The hard part of this site is its mixed character. The target, an RNase H type-1 domain-containing protein from Brassiceae, offers a strand surface where exposed aromatic and aliphatic side chains sit among lysines and acids. A binder has to cover the greasy patches without leaving its own charges badly matched.

Target sequence: MSLQTPTPFVTCKTGAAWNKSSNKAGLAWVFIEITDAKKNQGSMTQDLVTSPLIAEALALRSGLVSAADMNLTQIHIFSDNSTLIRAINNDMQIKEIYEIITNIQQIASAFVDISFSHLSRNFNSEADTLAKNAIATLVVSDPLMRGTWT

Starting binder, a 91-residue helical minibinder: MESKEEYIKKIEEAIKELEKAPPEEAKAIAYEVLALFSDAIQQFGVEKELEKLLKRAIKLLEKKGFEGYKEEYLKELRKILKEFKKVLEKQ

Backbone model:
Amino acid sequence: MSLQTPTPFVTCKTGAAWNKSSNKAGLAWVFIEITDAKKNQGSMTQDLVTSPLIAEALALRSGLVSAADMNLTQIHIFSDNSTLIRAINNDMQIKEIYEIITNIQQIASAFVDISFSHLSRNFNSEADTLAKNAIATLVVSDPLMRGTWT
Amino acid sequence: MESKEEYIKKIEEAIKELEKAPPEEAKAIAYEVLALFSDAIQQFGVEKELEKLLKRAIKLLEKKGFEGYKEEYLKELRKILKEFKKVLEKQ
Repeated sequence: MSLQTPTPFVTCKTGAAWNKSSNKAGLAWVFIEITDAKKNQGSMTQDLVTSPLIAEALALRSGLVSAADMNLTQIHIFSDNSTLIRAINNDMQIKEIYEIITNIQQIASAFVDISFSHLSRNFNSEADTLAKNAIATLVVSDPLMRGTWT
Repeated sequence: MESKEEYIKKIEEAIKELEKAPPEEAKAIAYEVLALFSDAIQQFGVEKELEKLLKRAIKLLEKKGFEGYKEEYLKELRKILKEFKKVLEKQ
């Protein structure tokens, strides 16, 4: 058999849910490999998150790191936060997330073909739901695991 | 039947969203429509019947300045939808 397998054509949608009162965020990413219709997804929580923009930037970075860990070389990454996307594409500079953006760009430089684009909220509900579920599950789990009340 | 009809409805709605999309959102919506097609095609096992049409759509999507190819891409999506419906009737 020839080794002319198609290059994977992968998209990644990212989202975050920020809890202002606890300074915690749920982060989520959803991969679809378009040619084979394969799905992969992940989520995590992050402490010490002080704004929704930081939460969104961390979610996108986490999706990108996961893509790199899967040895993907071609990927199209989406966020429904247009400010974040403009910052990553060097259309504006935002000091609040500067180090996160620099890190994203460093990781992206190892990819053969990578893009960062805005996606309207209508098309990002799955990532948003995963992020909300991540933060909701953490809150419920903590009191029960320690046996501490009130 | 309900599953086939649900996919077709979702794809038709996404194509309408692409038709209306401003240039800055067109590429992202175009990727989403293609992802819906790929998911449906895999679900119903008709990959071979639609492979060439999907590859043509992917090539258009990856062109520089996709915004200038949006109408050609929509034509390819409509061909894919027509063939998808046709193949599903034979199942």

On the target, Phe9, Ile32, Ile34, Phe78 and Phe123 supply most of the hydrophobic surface, with Lys13, Lys39, Asp36, Asp113 and Glu126 as charged neighbors. The binder meets them mainly through helices 2 and 3, with help from helix 1. Everything here, structures and changes in binding alike, came from computation; nothing was measured. Each step altered the best design so far, and a variant was carried forward only if it was predicted to be better.

## Step 1: S38A

Binder Ser38, on helix 2, rested against target Ile34, and its side chain hydrogen-bonded to that residue's backbone. The mutation removes the hydroxyl.

Summary for S38A: a neutral change, by prediction, so Ser38 stayed. Ala38 still touched Ile34 and also met Ala37. The small hydrophobic contact probably made up for the lost hydrogen bond.

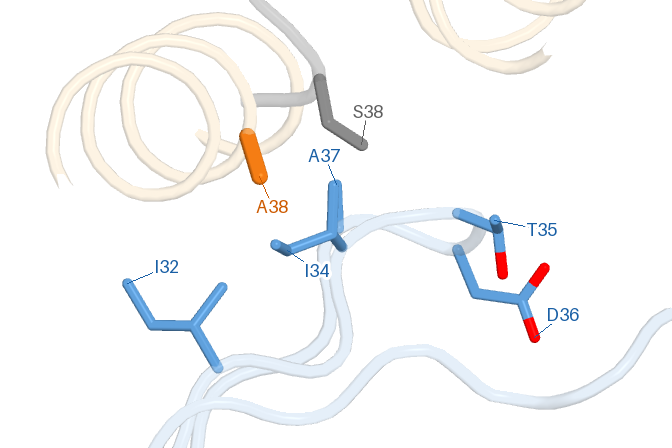
Close-up of S38A near target Ile32, Ile34 and Ala37, with the old side chain in gray, the new one in orange and the target's residues in blue. Here and below, any dashes link polar atoms that lie close in one sampled model; the text goes by what most predictions agree on, which may be fewer bonds.

## Step 2: A28E/Y31D/K79Q

On helix 2, binder Ala28 lay against target Phe78, while Tyr31 covered Phe9, Thr11, His76 and Phe78 and hydrogen-bonded to His76. Lys79, on helix 4, had no steady contact with the target.

The three mutations together were predicted to make the binder bind the target worse, and none was kept. The variant's placement was too uncertain to read new contacts from. A likely reason is that two acids replaced nonpolar and aromatic surface facing Phe78, though the trio can't be separated.

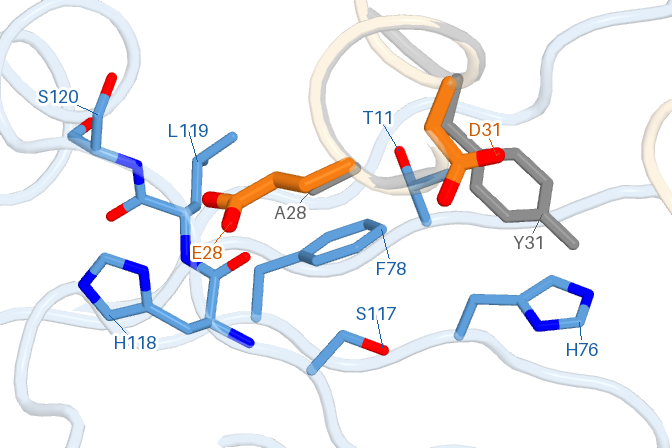
Close-up of A28E and Y31D, laid onto the earlier design's pose, near target Thr11, His76 and Phe78.

## Step 3: E32D/A35E/E62W

Binder Glu32 formed a salt bridge with target Lys13 and touched Phe123. Ala35, also on helix 2, sat against Ile32 and Ile34, and Glu62, on helix 3, lay along Phe9.

The triple variant was predicted to bind less strongly than the best design so far, which was left as it was. No reliable set of new contacts emerged. One plausible problem is A35E, which puts a charge where a small nonpolar side chain had met two isoleucines, but the blame can't be assigned.

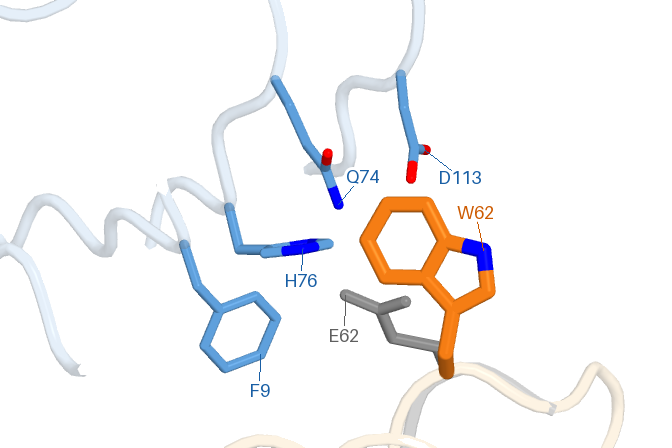
Close-up of E62W, laid onto the earlier design's pose, near target Phe9, Gln74, His76 and Asp113.

## Step 4: A28G/A35S/I58L

Binder Ala28 touched target Phe78, Ala35 touched Ile32 and Ile34, and Ile58, on helix 3, touched Phe9. All three mutations are modest in size.

With them in place, the interface was predicted to be plausibly more stable, and the variant became the best design so far. Ser35 now hydrogen-bonded to Thr11, Leu58 kept its hold on Phe9, and Gly28 had only faint contact with Phe78 and Ser117. The new polar contact at Thr11 may have helped, but the three mutations were never tested apart.

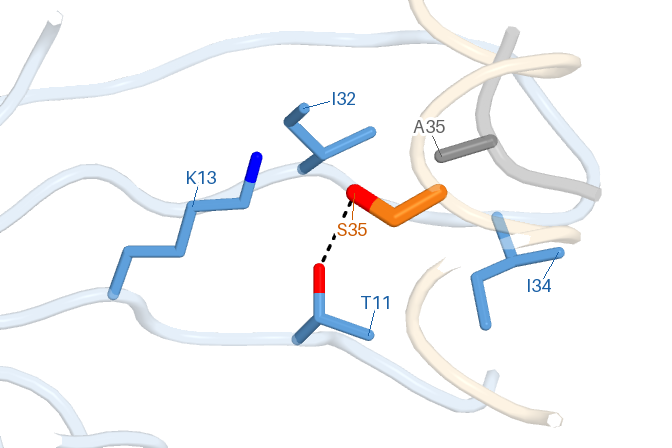
Close-up of A35S near target Thr11, Lys13, Ile32 and Ile34.

## Step 5: E32R/D39N/Q42K

This step changed three helix 2 residues. Binder Glu32 was paired with target Lys13 and touched Phe123, Asp39 was paired with Lys39, and Gln42 lay against Ala37.

With all three in the sequence, affinity was predicted to be much lower, and the variant was dropped. Its pose was not dependable. Charge offers a simple explanation: the mutations removed two acids that faced target lysines and added two positive side chains.

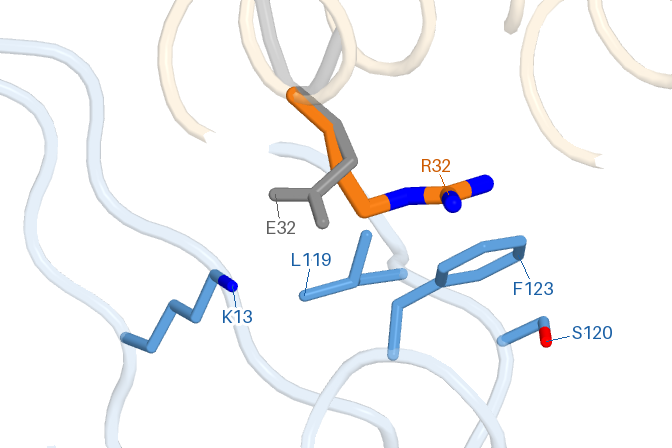
Close-up of E32R, laid onto the earlier design's pose, near target Lys13, Leu119 and Phe123.

## Step 6: G28V/E32Q/L58S

Binder Gly28 made only slight contact with target Phe78 and Ser117. Glu32 still held Lys13 and touched Phe123, and Leu58 sat on Phe9.

Taken together, these mutations appeared strongly to disfavor binding in the prediction, so the best design so far was unchanged. The model gave no trustworthy new contacts. L58S swaps a greasy side chain for a small polar one beside Phe9, which may be part of the cause, as may the lost charge at position 32.

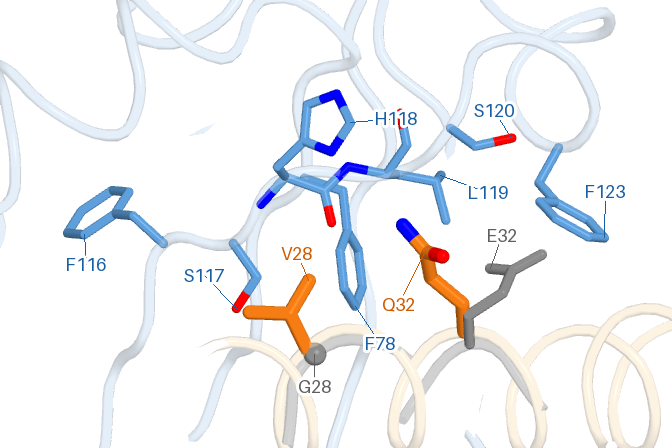
Close-up of G28V and E32Q, laid onto the earlier design's pose, near target Phe78, Ser117, Leu119 and Phe123.

## Step 7: E17T

Binder Glu17, on helix 1, lay against target Phe123. Threonine is shorter and uncharged.

Summary for E17T: a predicted setback, and Glu17 was retained. The variant's contacts could not be assigned with confidence. Threonine's shorter reach may cover less of Phe123, but that is only a guess.

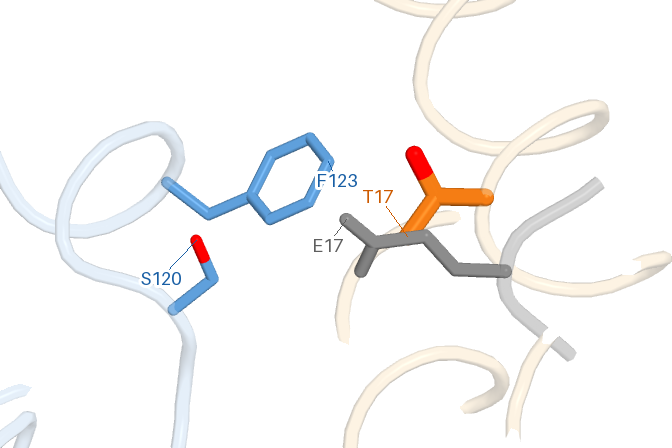
Close-up of E17T near target Ser120 and Phe123.

## Step 8: E62Q

Binder Glu62 touched target Phe9 from helix 3. The mutation keeps nearly the same size and shape but removes the negative charge.

E62Q was predicted to make the binder bind the target far better, and it was carried forward. Gln62 stayed on Phe9 and gained a hydrogen bond to Gln74. Losing a charge next to an aromatic ring, with Asp113 also in the area, probably helped too. Elsewhere, Glu32 gave up its salt bridge with Lys13 and touched Phe78 instead, and Glu17 lost Phe123.

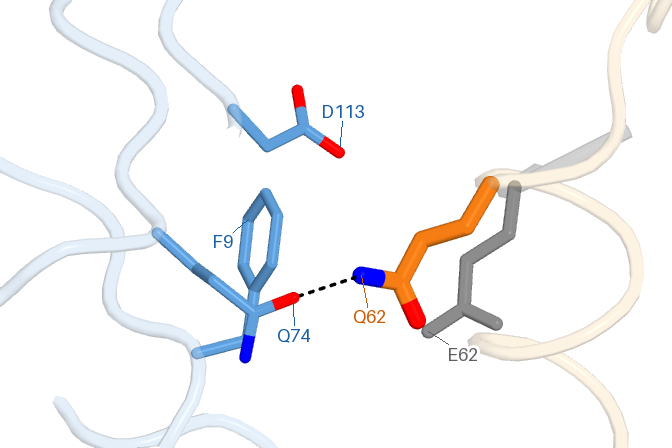
Close-up of E62Q near target Phe9, Gln74 and Asp113.

## Step 9: K10H

Binder Lys10, on helix 1, touched target Phe123, and its side chain hydrogen-bonded to the backbone of Asn122.

The K10H variant was predicted to bind much less strongly than the best design so far, so Lys10 stayed. His10 still met Phe123 but no longer had the hydrogen bond to Asn122, and Ser35 lost its bond to Thr11. The shorter histidine likely cannot do both of lysine's jobs.

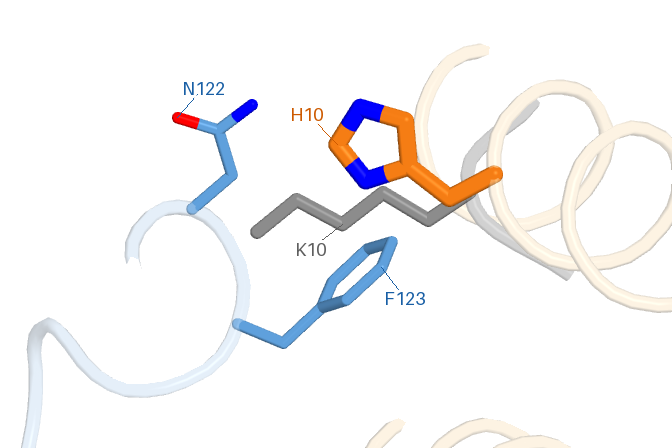
Close-up of K10H near target Asn122 and Phe123.

## Step 10: K10Y/S38I/K55N

Binder Lys10 had the same two contacts as before. Ser38 touched target Ile32, Ile34 and Ala37 and hydrogen-bonded to the backbone of Ile34, while Lys55, on helix 3, lay against Thr35.

The interface after these mutations was predicted to be plausibly far less stable, and they were discarded. No firm new contacts could be read. Tyrosine cannot replace lysine's positive charge, and isoleucine is much bulkier than serine; either could contribute.

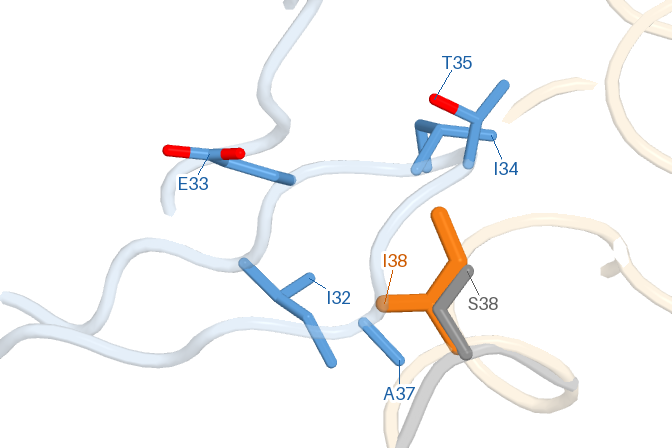
Close-up of S38I, laid onto the earlier design's pose, near target Ile32, Ile34 and Ala37.

## Step 11: Y31E/L54R

Binder Tyr31 now touched target Phe9 and His76, and Leu54, on helix 3, touched Thr35.

Once both mutations were in the sequence, affinity was predicted to be far lower, so neither was kept. Glu31 still reached Phe9 and His76, even hydrogen-bonding to His76, but Arg54 had little contact with Thr35. The binder also shifted, losing Lys10's contact with Phe123 and Ser35's bond to Thr11. Giving up aromatic surface for a charge beside Phe9 probably cost more than the hydrogen bond returned.

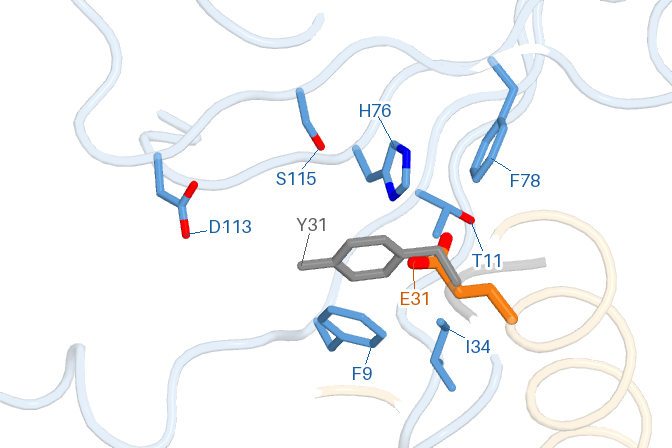
Close-up of Y31E near target Phe9, Thr11, His76 and Phe78.

## Step 12: E13K/I41V/Q62S

Binder Glu13, on helix 1, had no steady contact. Ile41, on helix 2, touched target Ala37, and Gln62 combined its Phe9 contact with the hydrogen bond to Gln74.

As a set, the mutations appeared strongly to disfavor binding in the prediction, and the best design so far stood. The new contacts were unclear. Serine is probably too short to do what Gln62 did, though the other two changes may matter as well.

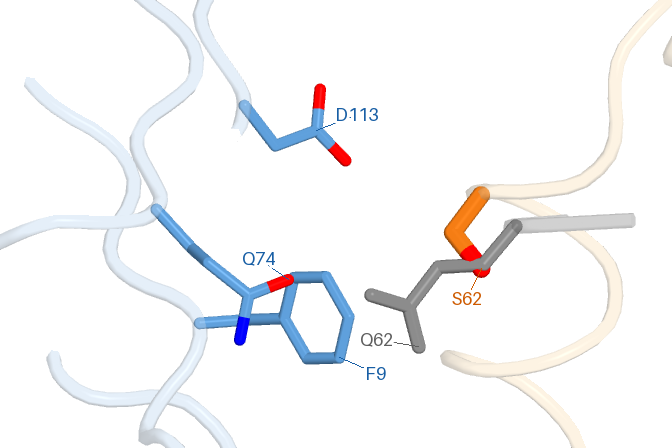
Close-up of Q62S near target Phe9, Gln74 and Asp113.

## Step 13: Y31E/D39L/Q42E

Binder Tyr31 touched target Phe9 and His76. Asp39 was paired with Lys39, though close to the like-charged Glu126, and Gln42 touched Ala37 and Lys39.

Summary for Y31E/D39L/Q42E: a large setback, as predicted, with nothing carried forward. Glu31 hydrogen-bonded to His76, Leu39 met Ile32, and Glu42 kept only Ala37. The binder shifted again, and Lys10 came away from Phe123. The lost aromatic ring and the lost Asp39 salt bridge are both reasonable suspects.

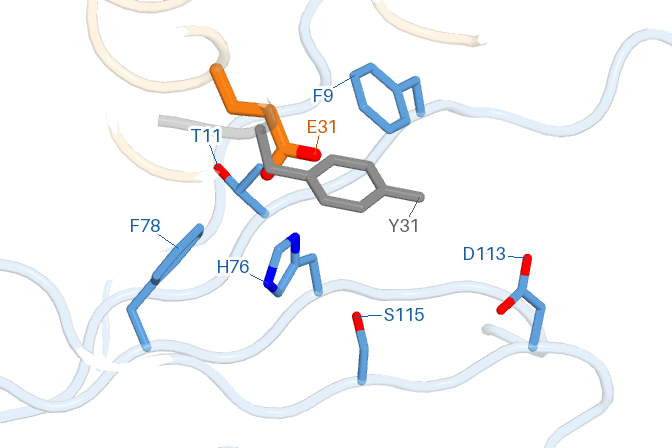
Close-up of Y31E near target Phe9, Thr11, His76 and Phe78.

## Step 14: E13Q/E32D

Binder Glu13 was still without a steady contact, while Glu32 touched target Phe78, Leu119 and Phe123.

The pair was predicted to make the binder bind the target no differently, and the best design so far was kept. Asp32 regained a salt bridge with Lys13 and held Phe78 and Leu119 but lost Phe123. Gln13 only grazed Phe123, and Ser35 lost its bond to Thr11. These gains and losses may simply have canceled.

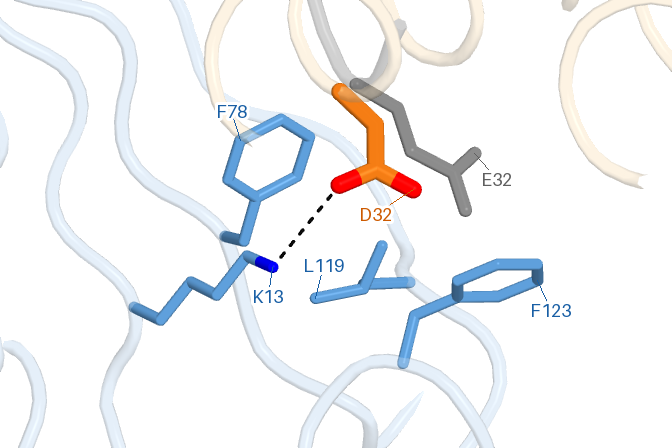
Close-up of E32D near target Lys13, Phe78, Leu119 and Phe123.

## Step 15: E51N

Binder Glu51, on helix 3, touched target Thr35 but sat near Asp36, which has the same charge.

The E51N variant was predicted to bind about as strongly as the best design so far, so Glu51 remained. Asn51 kept Thr35, while Leu54 lost it. Relief from the like charge may have been offset by that loss.

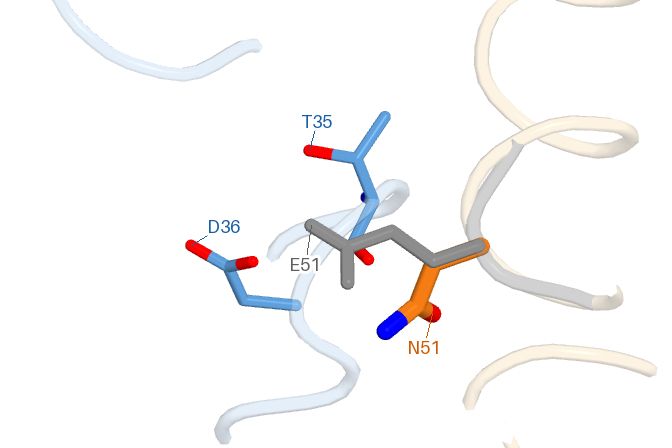
Close-up of E51N near target Thr35 and Asp36.

## Step 16: L58Y

Binder Leu58 touched target Phe9 and Ile34. Tyrosine is larger and carries a hydroxyl.

The interface after L58Y was predicted to be plausibly far less stable, and Leu58 was retained. The variant's contacts were not reliable enough to describe. The likeliest cause is size, with too little room for the bulkier ring.

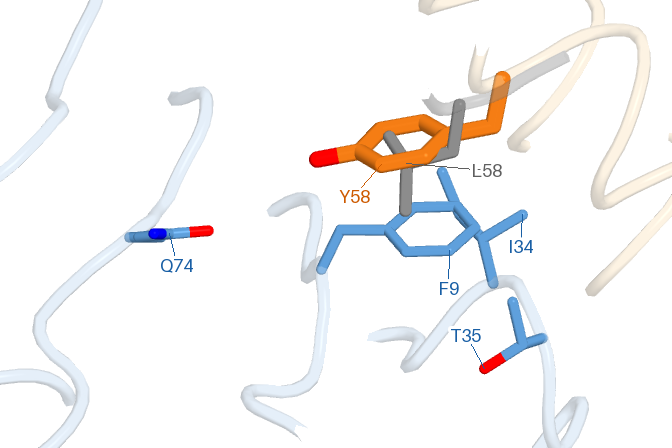
Close-up of L58Y near target Phe9, Ile34, Thr35 and Gln74.

## Step 17: E32A/E51R

Binder Glu32 touched target Phe78, Leu119 and Phe123 without a charged partner. Glu51 touched Thr35 near the like-charged Asp36.

With both mutations in the sequence, affinity was predicted to be higher, and the variant became the best design so far. Ala32 kept only Phe78, while Arg51 stayed on Thr35 and formed a salt bridge with Asp36. Turning a like-charge clash into an attraction is the clearest likely gain, but the two mutations were not separated.

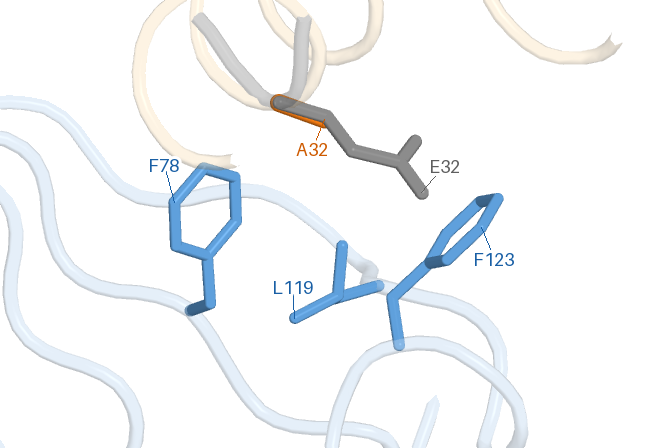
Close-up of E32A near target Phe78, Leu119 and Phe123.

## What this target wants from a binder

The variant from step 17 was the best overall, and it was predicted to bind far better than the starting design.

Final sequence: MESKEEYIKKIEEAIKELEKAPPEEAKGIAYAVLSLFSDAIQQFGVEKELRKLLKRALKLLQKKGFEGYKEEYLKELRKILKEFKKVLEKQ

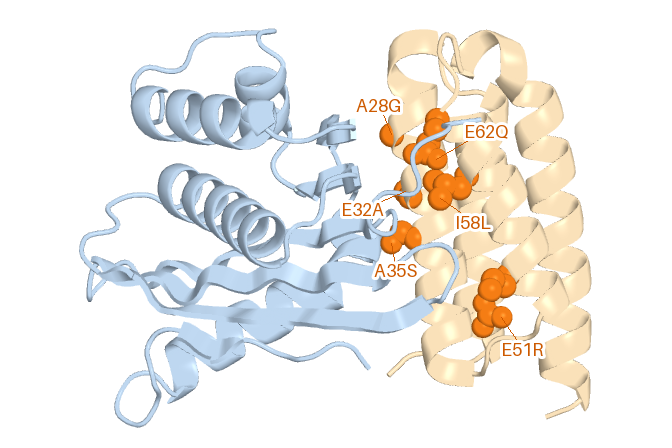
The whole final complex, with the target in pale blue, the binder in pale orange and the side chains that differ from the start as orange spheres.

The predictions favor an uncharged polar side chain at binder position 62, long enough to lie on target Phe9 and hydrogen-bond to Gln74. This is the best-supported lesson, since E62Q was tested alone; serine and tryptophan did poorly there, but only in groups. They also favor leucine at 58 against Phe9 and Ile34, where tyrosine failed alone, and lysine at 10, where histidine lost the hydrogen bond to Asn122.

Tyrosine at 31 looks valuable for covering Phe9, Phe78 and His76. Every variant with an acid there was predicted to be worse, although always alongside other mutations. Position 38 tolerates serine or alanine, while isoleucine fared badly in a group. Small residues at 28 and 35 belong to the best design, and the larger ones tried there came in losing sets.

For charge, the predictions favor keeping Asp39 near target Lys13 and Lys39, and placing a positive side chain at 51 to face Asp36. The second point is tentative, because E51N alone changed nothing and E51R was tested only with E32A. Position 32 is less clear: alanine was in a winning pair, so a salt bridge to Lys13 does not seem essential. Above all, avoid setting acids against the aromatic patch, placing like charges together, or forcing bulk into the tight spot at 58.